Fitting a minibinder to a RelE/ParE family toxin

A protein surface that mixes hydrocarbon with charge poses a problem for any partner, which must cover the nonpolar groups without leaving the charged ones short of water or a counterion. The site considered here, on a type II toxin-antitoxin system RelE/ParE family toxin from Thiotrichales, is of this kind. It is largely helical, with leucine, methionine and tyrosine side chains lying among carboxylates.

The target sequence is: MKVYLLPDFAKWAKKEKVTYKDLSKTADEVVNGLHDGDLGAGCYKKRIAIKGKGKRSGARTIVSYKIDNFVIYIYAYAKNDKSNLTPSEQTALKMYSKEVLMKLTAKDIEKLLSNDELIEVVL

The starting minibinder, of 63 residues, is: QKIKLTKEESIAFKEYMFDLLIEYASGKGISKEEVIKELDKIVKKYDDEEVKEIAEKIKEFLQ

Here is the predicted structure of the unmutated complex.
Amino acid sequence: MKVYLLPDFAKWAKKEKVTYKDLSKTADEVVNGLHDGDLGAGCYKKRIAIKGKGKRSGARTIVSYKIDNFVIYIYAYAKNDKSNLTPSEQTALKMYSKEVLMKLTAKDIEKLLSNDELIEVVL
Amino acid sequence: QKIKLTKEESIAFKEYMFDLLIEYASGKGISKEEVIKELDKIVKKYDDEEVKEIAEKIKEFLQ
């Protein structure tokens, strides 16, 4: 099981001081069925807790999860900005997961990592 | 006439097109018309069937 970040999510995570340990733990929770919503198309909503740094309680992430393959962090938003995703946002994220992310081969992923188009979470 | 894409370039353009769609859907400053304009530029310049199919699906969503 591998954990990856899209580049824009990685920028958000760095800015918000979300650690690779936080991301790995949260991904393990999703793999074990602990999430805050199954959106379809492999997409899951999951809160991420940030301890010992600022007041980031209530940050929400969207991941694409492919069983026995990967968790990819796609998108994040703060609870203070919105209480939930709009239908348009959900559809856009599901399309992205279905049409691109769920179709990635291991060879595709290796190439995206080499070009910094995808970032691996390594502890 | 049109430029052919490698597999990697095709995936990168699909990521870019979905980044535009998500920016629109999240209300962060790009208009529907701006998304369509960018998609049309990509499809006009590059010869890639998957990029073309994704652009069409995004346009259908935007209608």

All structures here are computed, and each outcome reflects a prediction model's rating of the interface rather than a measurement. The binder lays its first helix along the site, with further contacts from its third. Each trial makes one mutation in the reference, meaning the best binder design so far, and is judged against it.

The first trial puts threonine in place of Ile11, and the variant underperforms in silico. On the binder's first helix, isoleucine rests against the target's Leu104, Asp108 and Leu112. Threonine only grazes Leu104 and Asp108 and no longer reaches Leu112, which suggests that a smaller, more polar side chain covers these leucines too poorly.

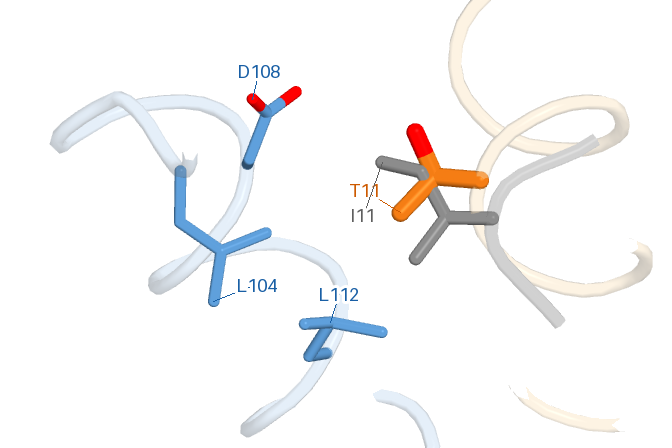
Threonine in place of Ile11, with the old side chain gray, the new one orange, and the target's Leu104, Asp108 and Leu112 blue. Only one of the repeated predictions is pictured each time, with dashes for its possible hydrogen bonds; the description keeps to bonds found in a majority of the models.

With valine in place of Ala25, the design outperforms the reference in silico. Both side chains, farther along the first helix, meet the target's Ser88 and Glu89, while the binder's neighboring Ser26 loses its contact with Glu89. Valine's extra methyl groups probably fill the same space more snugly. The mutation is carried forward in a new reference.

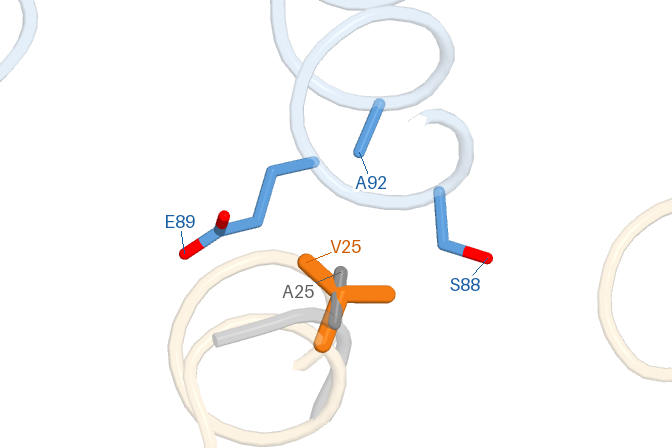
Valine in place of Ala25, beside the target's Ser88, Glu89 and Ala92.

Tryptophan in place of Ser26 underperforms in silico. In the reference, this first-helix serine touches the target's Tyr75. The indole extends that contact to Lys82, Leu85, Glu89 and Leu93, and the binder's Lys28 gains a hydrogen bond to the same tyrosine. The added contacts do not explain the decline, though a large, rigid ring may be awkward to accommodate.

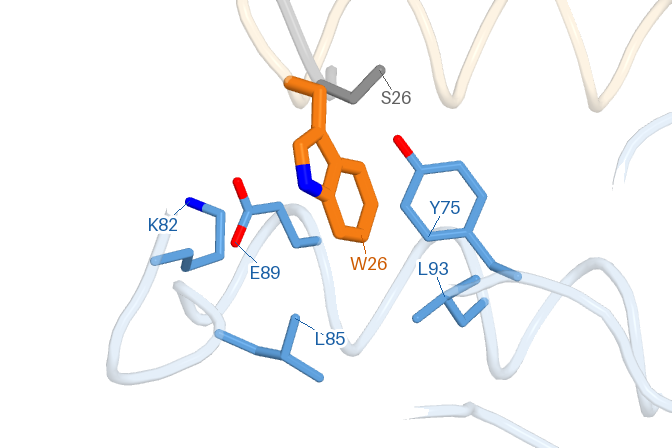
Tryptophan in place of Ser26, among the target's Tyr75, Lys82, Leu85, Glu89 and Leu93.

On the third helix, leucine in place of Ile58 performs on a par with the reference. Either isomer only brushes the target's Met95, so moving the branch point changes little at the interface. Isoleucine stays.

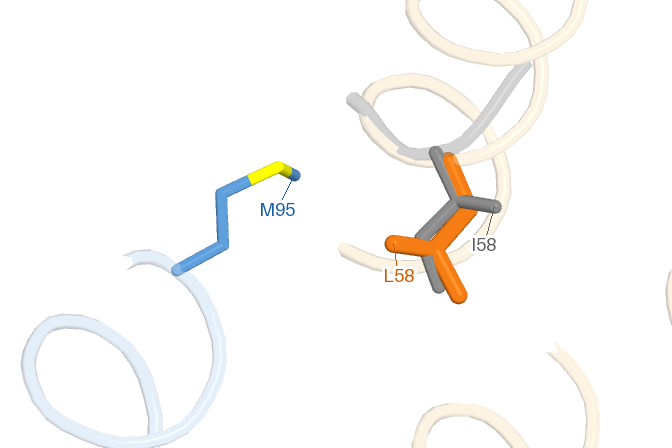
Leucine in place of Ile58, near the target's Met95.

Methionine in place of Ser26 matches the reference in silico and is not adopted. It keeps the contact with the target's Tyr75 and adds Leu85, Glu89 and Leu93, while the binder's Val25 shifts from the target's Ser88 to Ala92. A flexible chain may settle here more easily than an indole, but the wider coverage brings no predicted benefit.

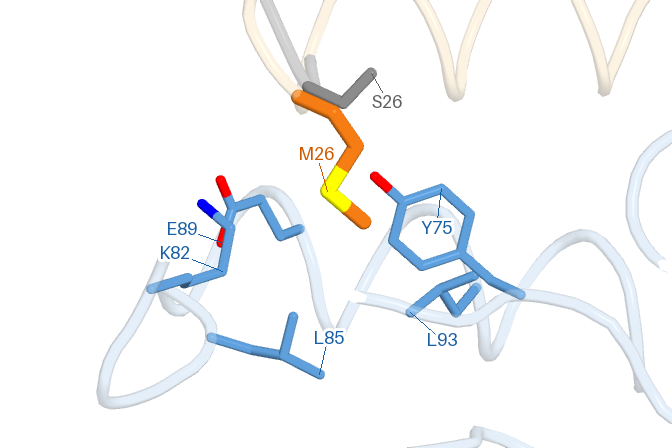
Methionine in place of Ser26, with the target's Tyr75, Lys82, Leu85, Glu89 and Leu93.

A trial of asparagine in place of Asp19 leaves computed performance about the same. The aspartate, in the middle of the first helix, lies near the like charge of the target's Asp8. The neutral amide lightly touches that residue and the target's Tyr96. Any repulsion it relieves seems to cost little, perhaps because water screens it, and Asp19 remains.

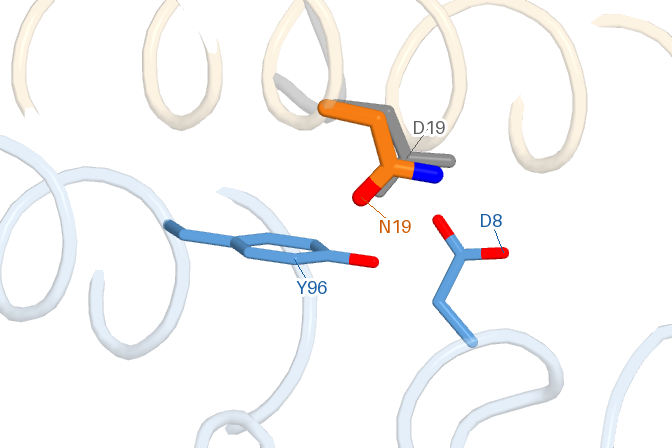
Asparagine in place of Asp19, near the target's Asp8 and Tyr96.

Tyrosine in place of Phe18 comes out level with the reference. From the first helix, either ring lies against the target's Met95, Tyr96, Glu99 and Val100. The added hydroxyl appears to be tolerated without contributing, so phenylalanine is retained.

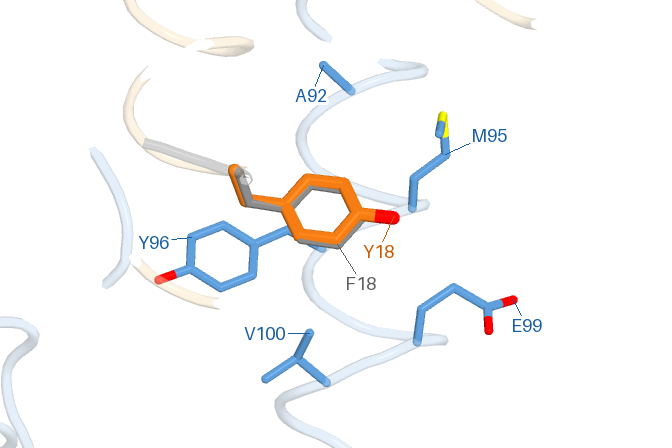
Tyrosine in place of Phe18, facing the target's Ala92, Met95, Tyr96, Glu99 and Val100.

Valine in place of Phe18 underperforms in silico by a wide margin. Of the ring's partners on the target, only Tyr96 remains. Elsewhere, the binder's Ile11, Ile22 and Phe61 lose the target's Leu112, Leu93 and Met95, respectively, and new contacts from the binder's Glu15, Leu21 and Ser26 do not compensate. Since tyrosine serves here, the likely requirement is a side chain broad enough to span this patch.

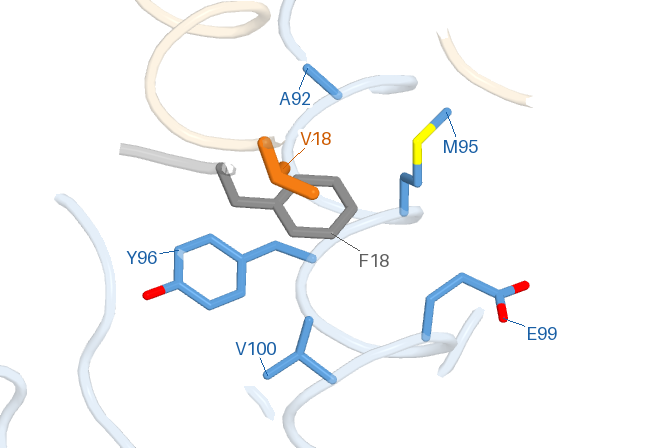
Valine in place of Phe18, facing the target's Ala92, Met95, Tyr96, Glu99 and Val100.

With proline in place of Ile22, the design greatly underperforms in silico. Isoleucine nestles against the target's Tyr75, Leu93 and Tyr96, whereas the variant cannot be placed reliably on the target. Proline lacks the backbone amide hydrogen that a helix uses, so it may distort the first helix as well as remove nonpolar contact.

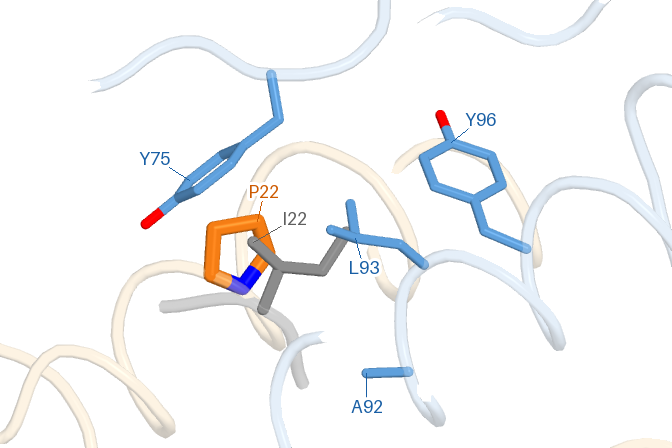
Proline in place of Ile22, laid onto the reference pose beside the target's Tyr75, Ala92, Leu93 and Tyr96.

Tyrosine in place of Leu21 underperforms heavily in silico. This first-helix leucine sits against the target's Ala92, and the phenol reaches Met95 as well. The binder's Lys14 and Lys57 gain contacts, but its Glu15 parts from the target's Tyr96. These shifts hint at an altered seating of the helix, without clearly accounting for so large a loss.

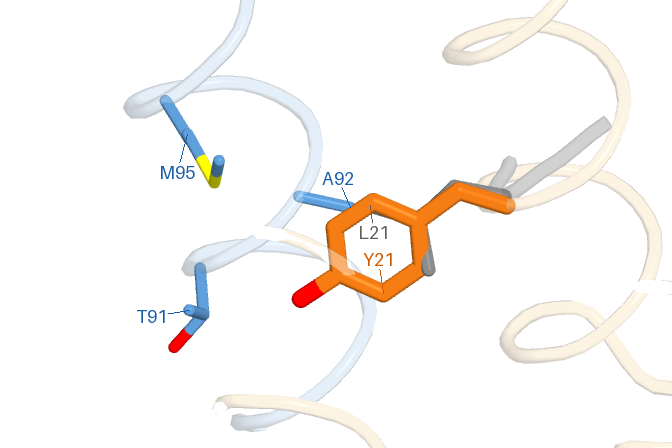
Tyrosine in place of Leu21, with the target's Thr91, Ala92 and Met95.

Putting aspartate in place of Leu21 also makes the design underperform severely in silico. Where leucine covers the methyl group of the target's Ala92, the variant yields no dependable arrangement of the complex. A plausible cause is the cost of stripping water from a carboxylate beside a nonpolar surface.

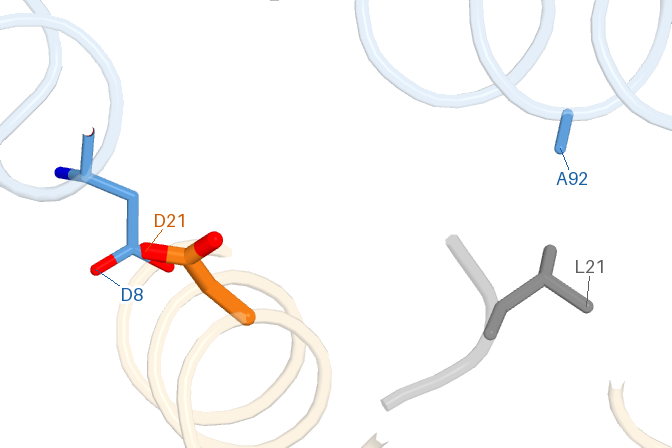
Aspartate in place of Leu21, superimposed on the reference pose with the target's Asp8 and Ala92.

Isoleucine in place of Leu21 underperforms sharply in silico. Both isomers contact the target's Ala92, so the contacts offer no explanation. Branching next to the backbone may suit this particular reference poorly, even with size and hydrophobicity conserved.

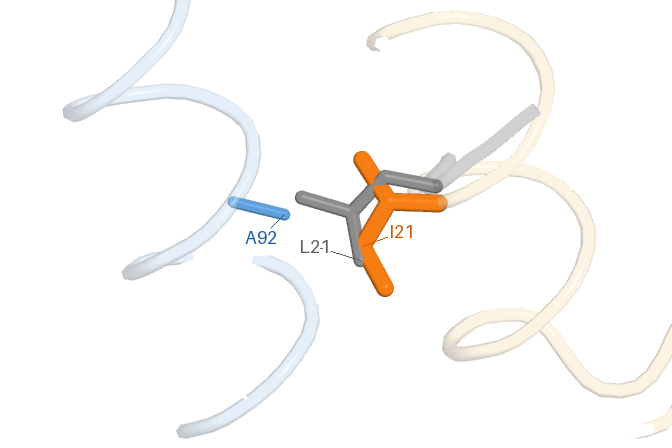
Isoleucine in place of Leu21, opposite the target's Ala92.

The variant with asparagine in place of Ser26 falls far below the reference in silico. It preserves the contact with the target's Tyr75 and even adds a hydrogen bond to it. The contacts leave the loss unexplained, although a partly buried amide can give up more in hydration than a hydrogen bond returns.

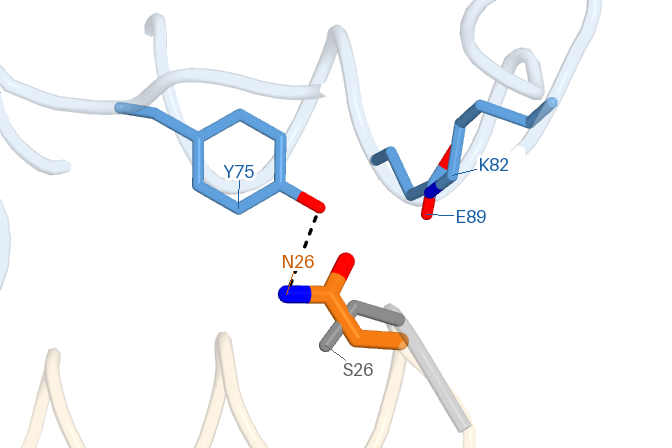
Asparagine in place of Ser26, near the target's Tyr75, Lys82 and Glu89.

Arginine in place of Lys57 makes no appreciable difference in silico. Each reaches from the third helix to lie along the target's Glu99 and form a salt bridge with it. Either cation appears adequate, and lysine is kept.

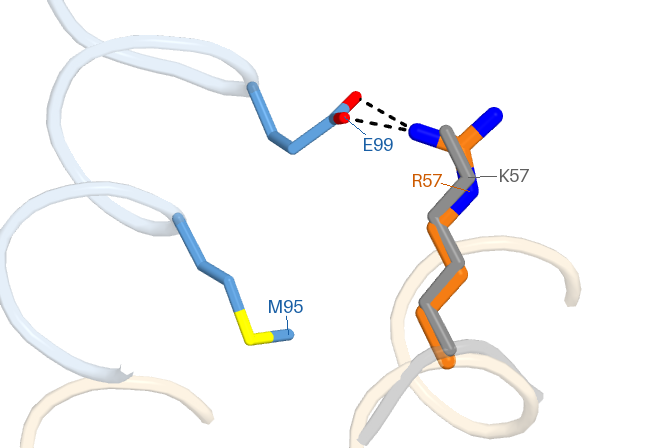
Arginine in place of Lys57, beside the target's Met95 and Glu99.

Lysine in place of Ile11 underperforms drastically in silico. Isoleucine's fit against the target's Leu104, Asp108 and Leu112 gives way to a complex too uncertain to interpret. Although lysine could in principle pair with that aspartate, this result and the one for threonine suggest that the leucines set the preference for a nonpolar partner.

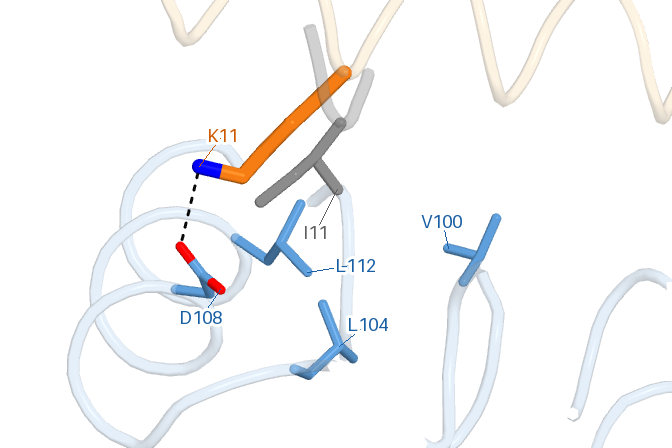
Lysine in place of Ile11, overlaid on the reference pose with the target's Val100, Leu104, Asp108 and Leu112.

With isoleucine in place of Val25, the design underperforms in silico. Its partners on the target are still Ser88 and Glu89, so the extra carbon finds nothing new to touch. Valine fares better than both alanine and isoleucine, which points to a space of limited size.

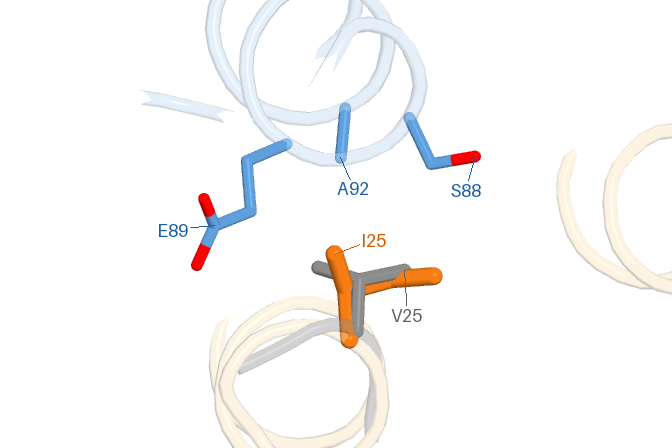
Isoleucine in place of Val25, beside the target's Ser88, Glu89 and Ala92.

Methionine in place of Glu15 outperforms the reference in silico. The first-helix glutamate lies against the target's Tyr96 with its charge close to Glu117. Methionine keeps Tyr96, reaches Leu112 and removes that pairing of like charges. The binder's Asp19 also gains a hydrogen bond to the target's Tyr96, and the binder's Val25 now meets the target's Ala92. Better nonpolar coverage and reduced repulsion may both contribute. The design with Met15 and Val25 becomes the reference.

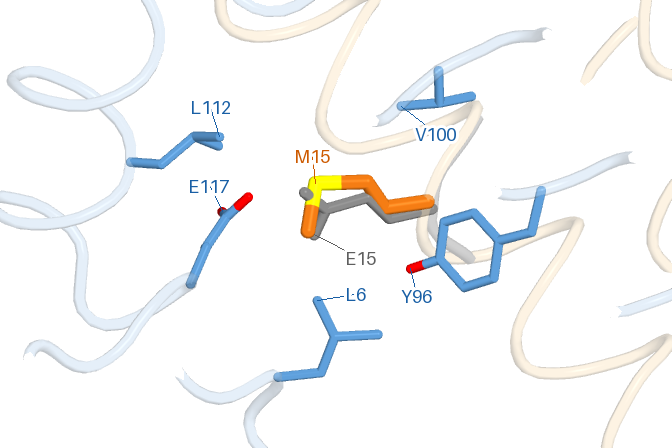
Methionine in place of Glu15, among the target's Leu6, Tyr96, Val100, Leu112 and Glu117.

Isoleucine in place of Leu21, tried now alongside Met15, holds level with the reference in silico. It only skims the target's Ala92, which loses contact with the binder's Ile22 and Val25 and gains it with Phe61, while Ile22 picks up the target's Tyr96. Leucine stays. The same mutation is very costly alongside Glu15, so Met15 may make the interface more forgiving: a mutation's effect depends on the sequence around it.

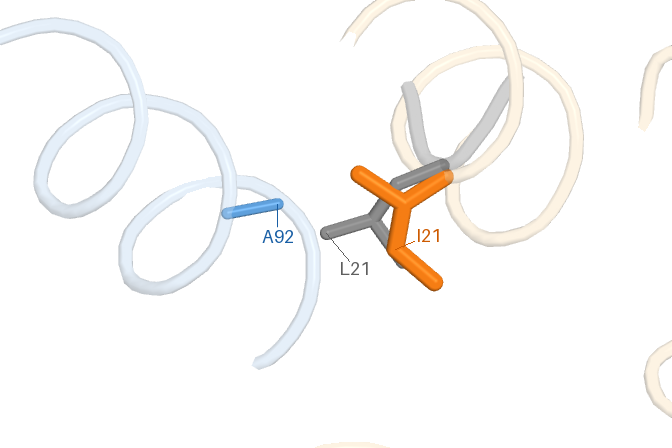
Isoleucine in place of Leu21, shown with the target's Ala92.

Phenylalanine in place of Met15 performs about as well as the reference and is not carried forward. The ring retains the target's Tyr96 and Leu112 and adds Leu6, Val100 and Leu101, and the binder's Ala12 and Lys14 also gain contacts. However, the binder's Asp19 loses its hydrogen bond to the target's Tyr96, and the binder's Ser26 leaves the target's Tyr75. The gains and losses may roughly cancel.

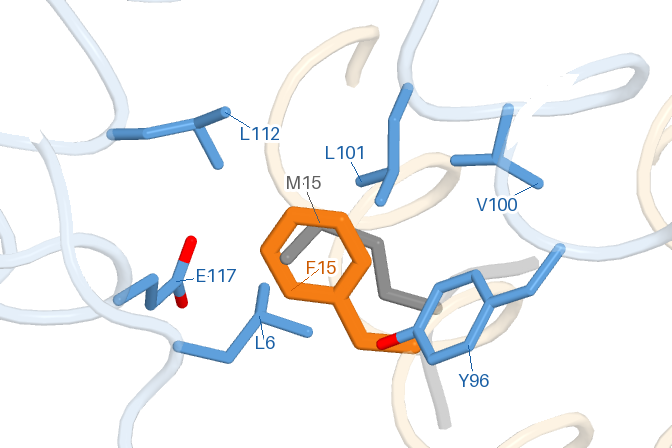
Phenylalanine in place of Met15, among the target's Leu6, Tyr96, Val100, Leu101, Leu112 and Glu117.

The best design overall carries methionine in place of Glu15 and valine in place of Ala25. It far outperforms the starting design in silico, and its interface is predicted with confidence.

Its sequence is: QKIKLTKEESIAFKMYMFDLLIEYVSGKGISKEEVIKELDKIVKKYDDEEVKEIAEKIKEFLQ

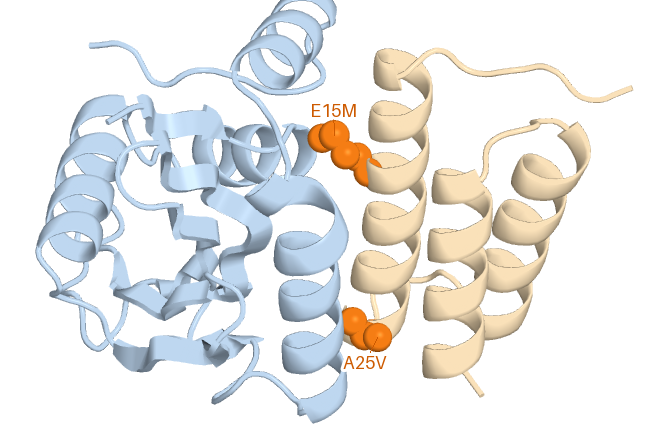
The whole final complex, with the target pale blue, the binder pale orange, and the binder's Met15 and Val25 as orange spheres.

For this target, the predictions favor a binder with a nonpolar stripe along one helix. Position 11 suits isoleucine, against the target's Leu104 and Leu112. Position 15 suits methionine or phenylalanine, against the target's Tyr96 and Leu112, and position 18 an aromatic ring spanning the target's Met95, Tyr96, Glu99 and Val100. Leucine is the most dependable choice at 21, over the target's Ala92. Isoleucine at 22 covers the target's Tyr75 and Leu93, though only proline is compared with it, and valine is the preferred size at 25. From the third helix, either lysine or arginine at 57 pairs with the target's Glu99, while the binder's Ile54 and Phe61 add contacts whose importance is untested.

The predictions disfavor polar or charged side chains at binder position 11, an acid at 15 or 21, a small side chain at 18, tyrosine at 21 and proline within the contact helix. At position 26, serine suffices and methionine is tolerated, while tryptophan and especially asparagine are best avoided. Extra contacts or an extra hydrogen bond do not by themselves improve predicted binding, which appears to depend more on nonpolar side chains sized to the surface they cover.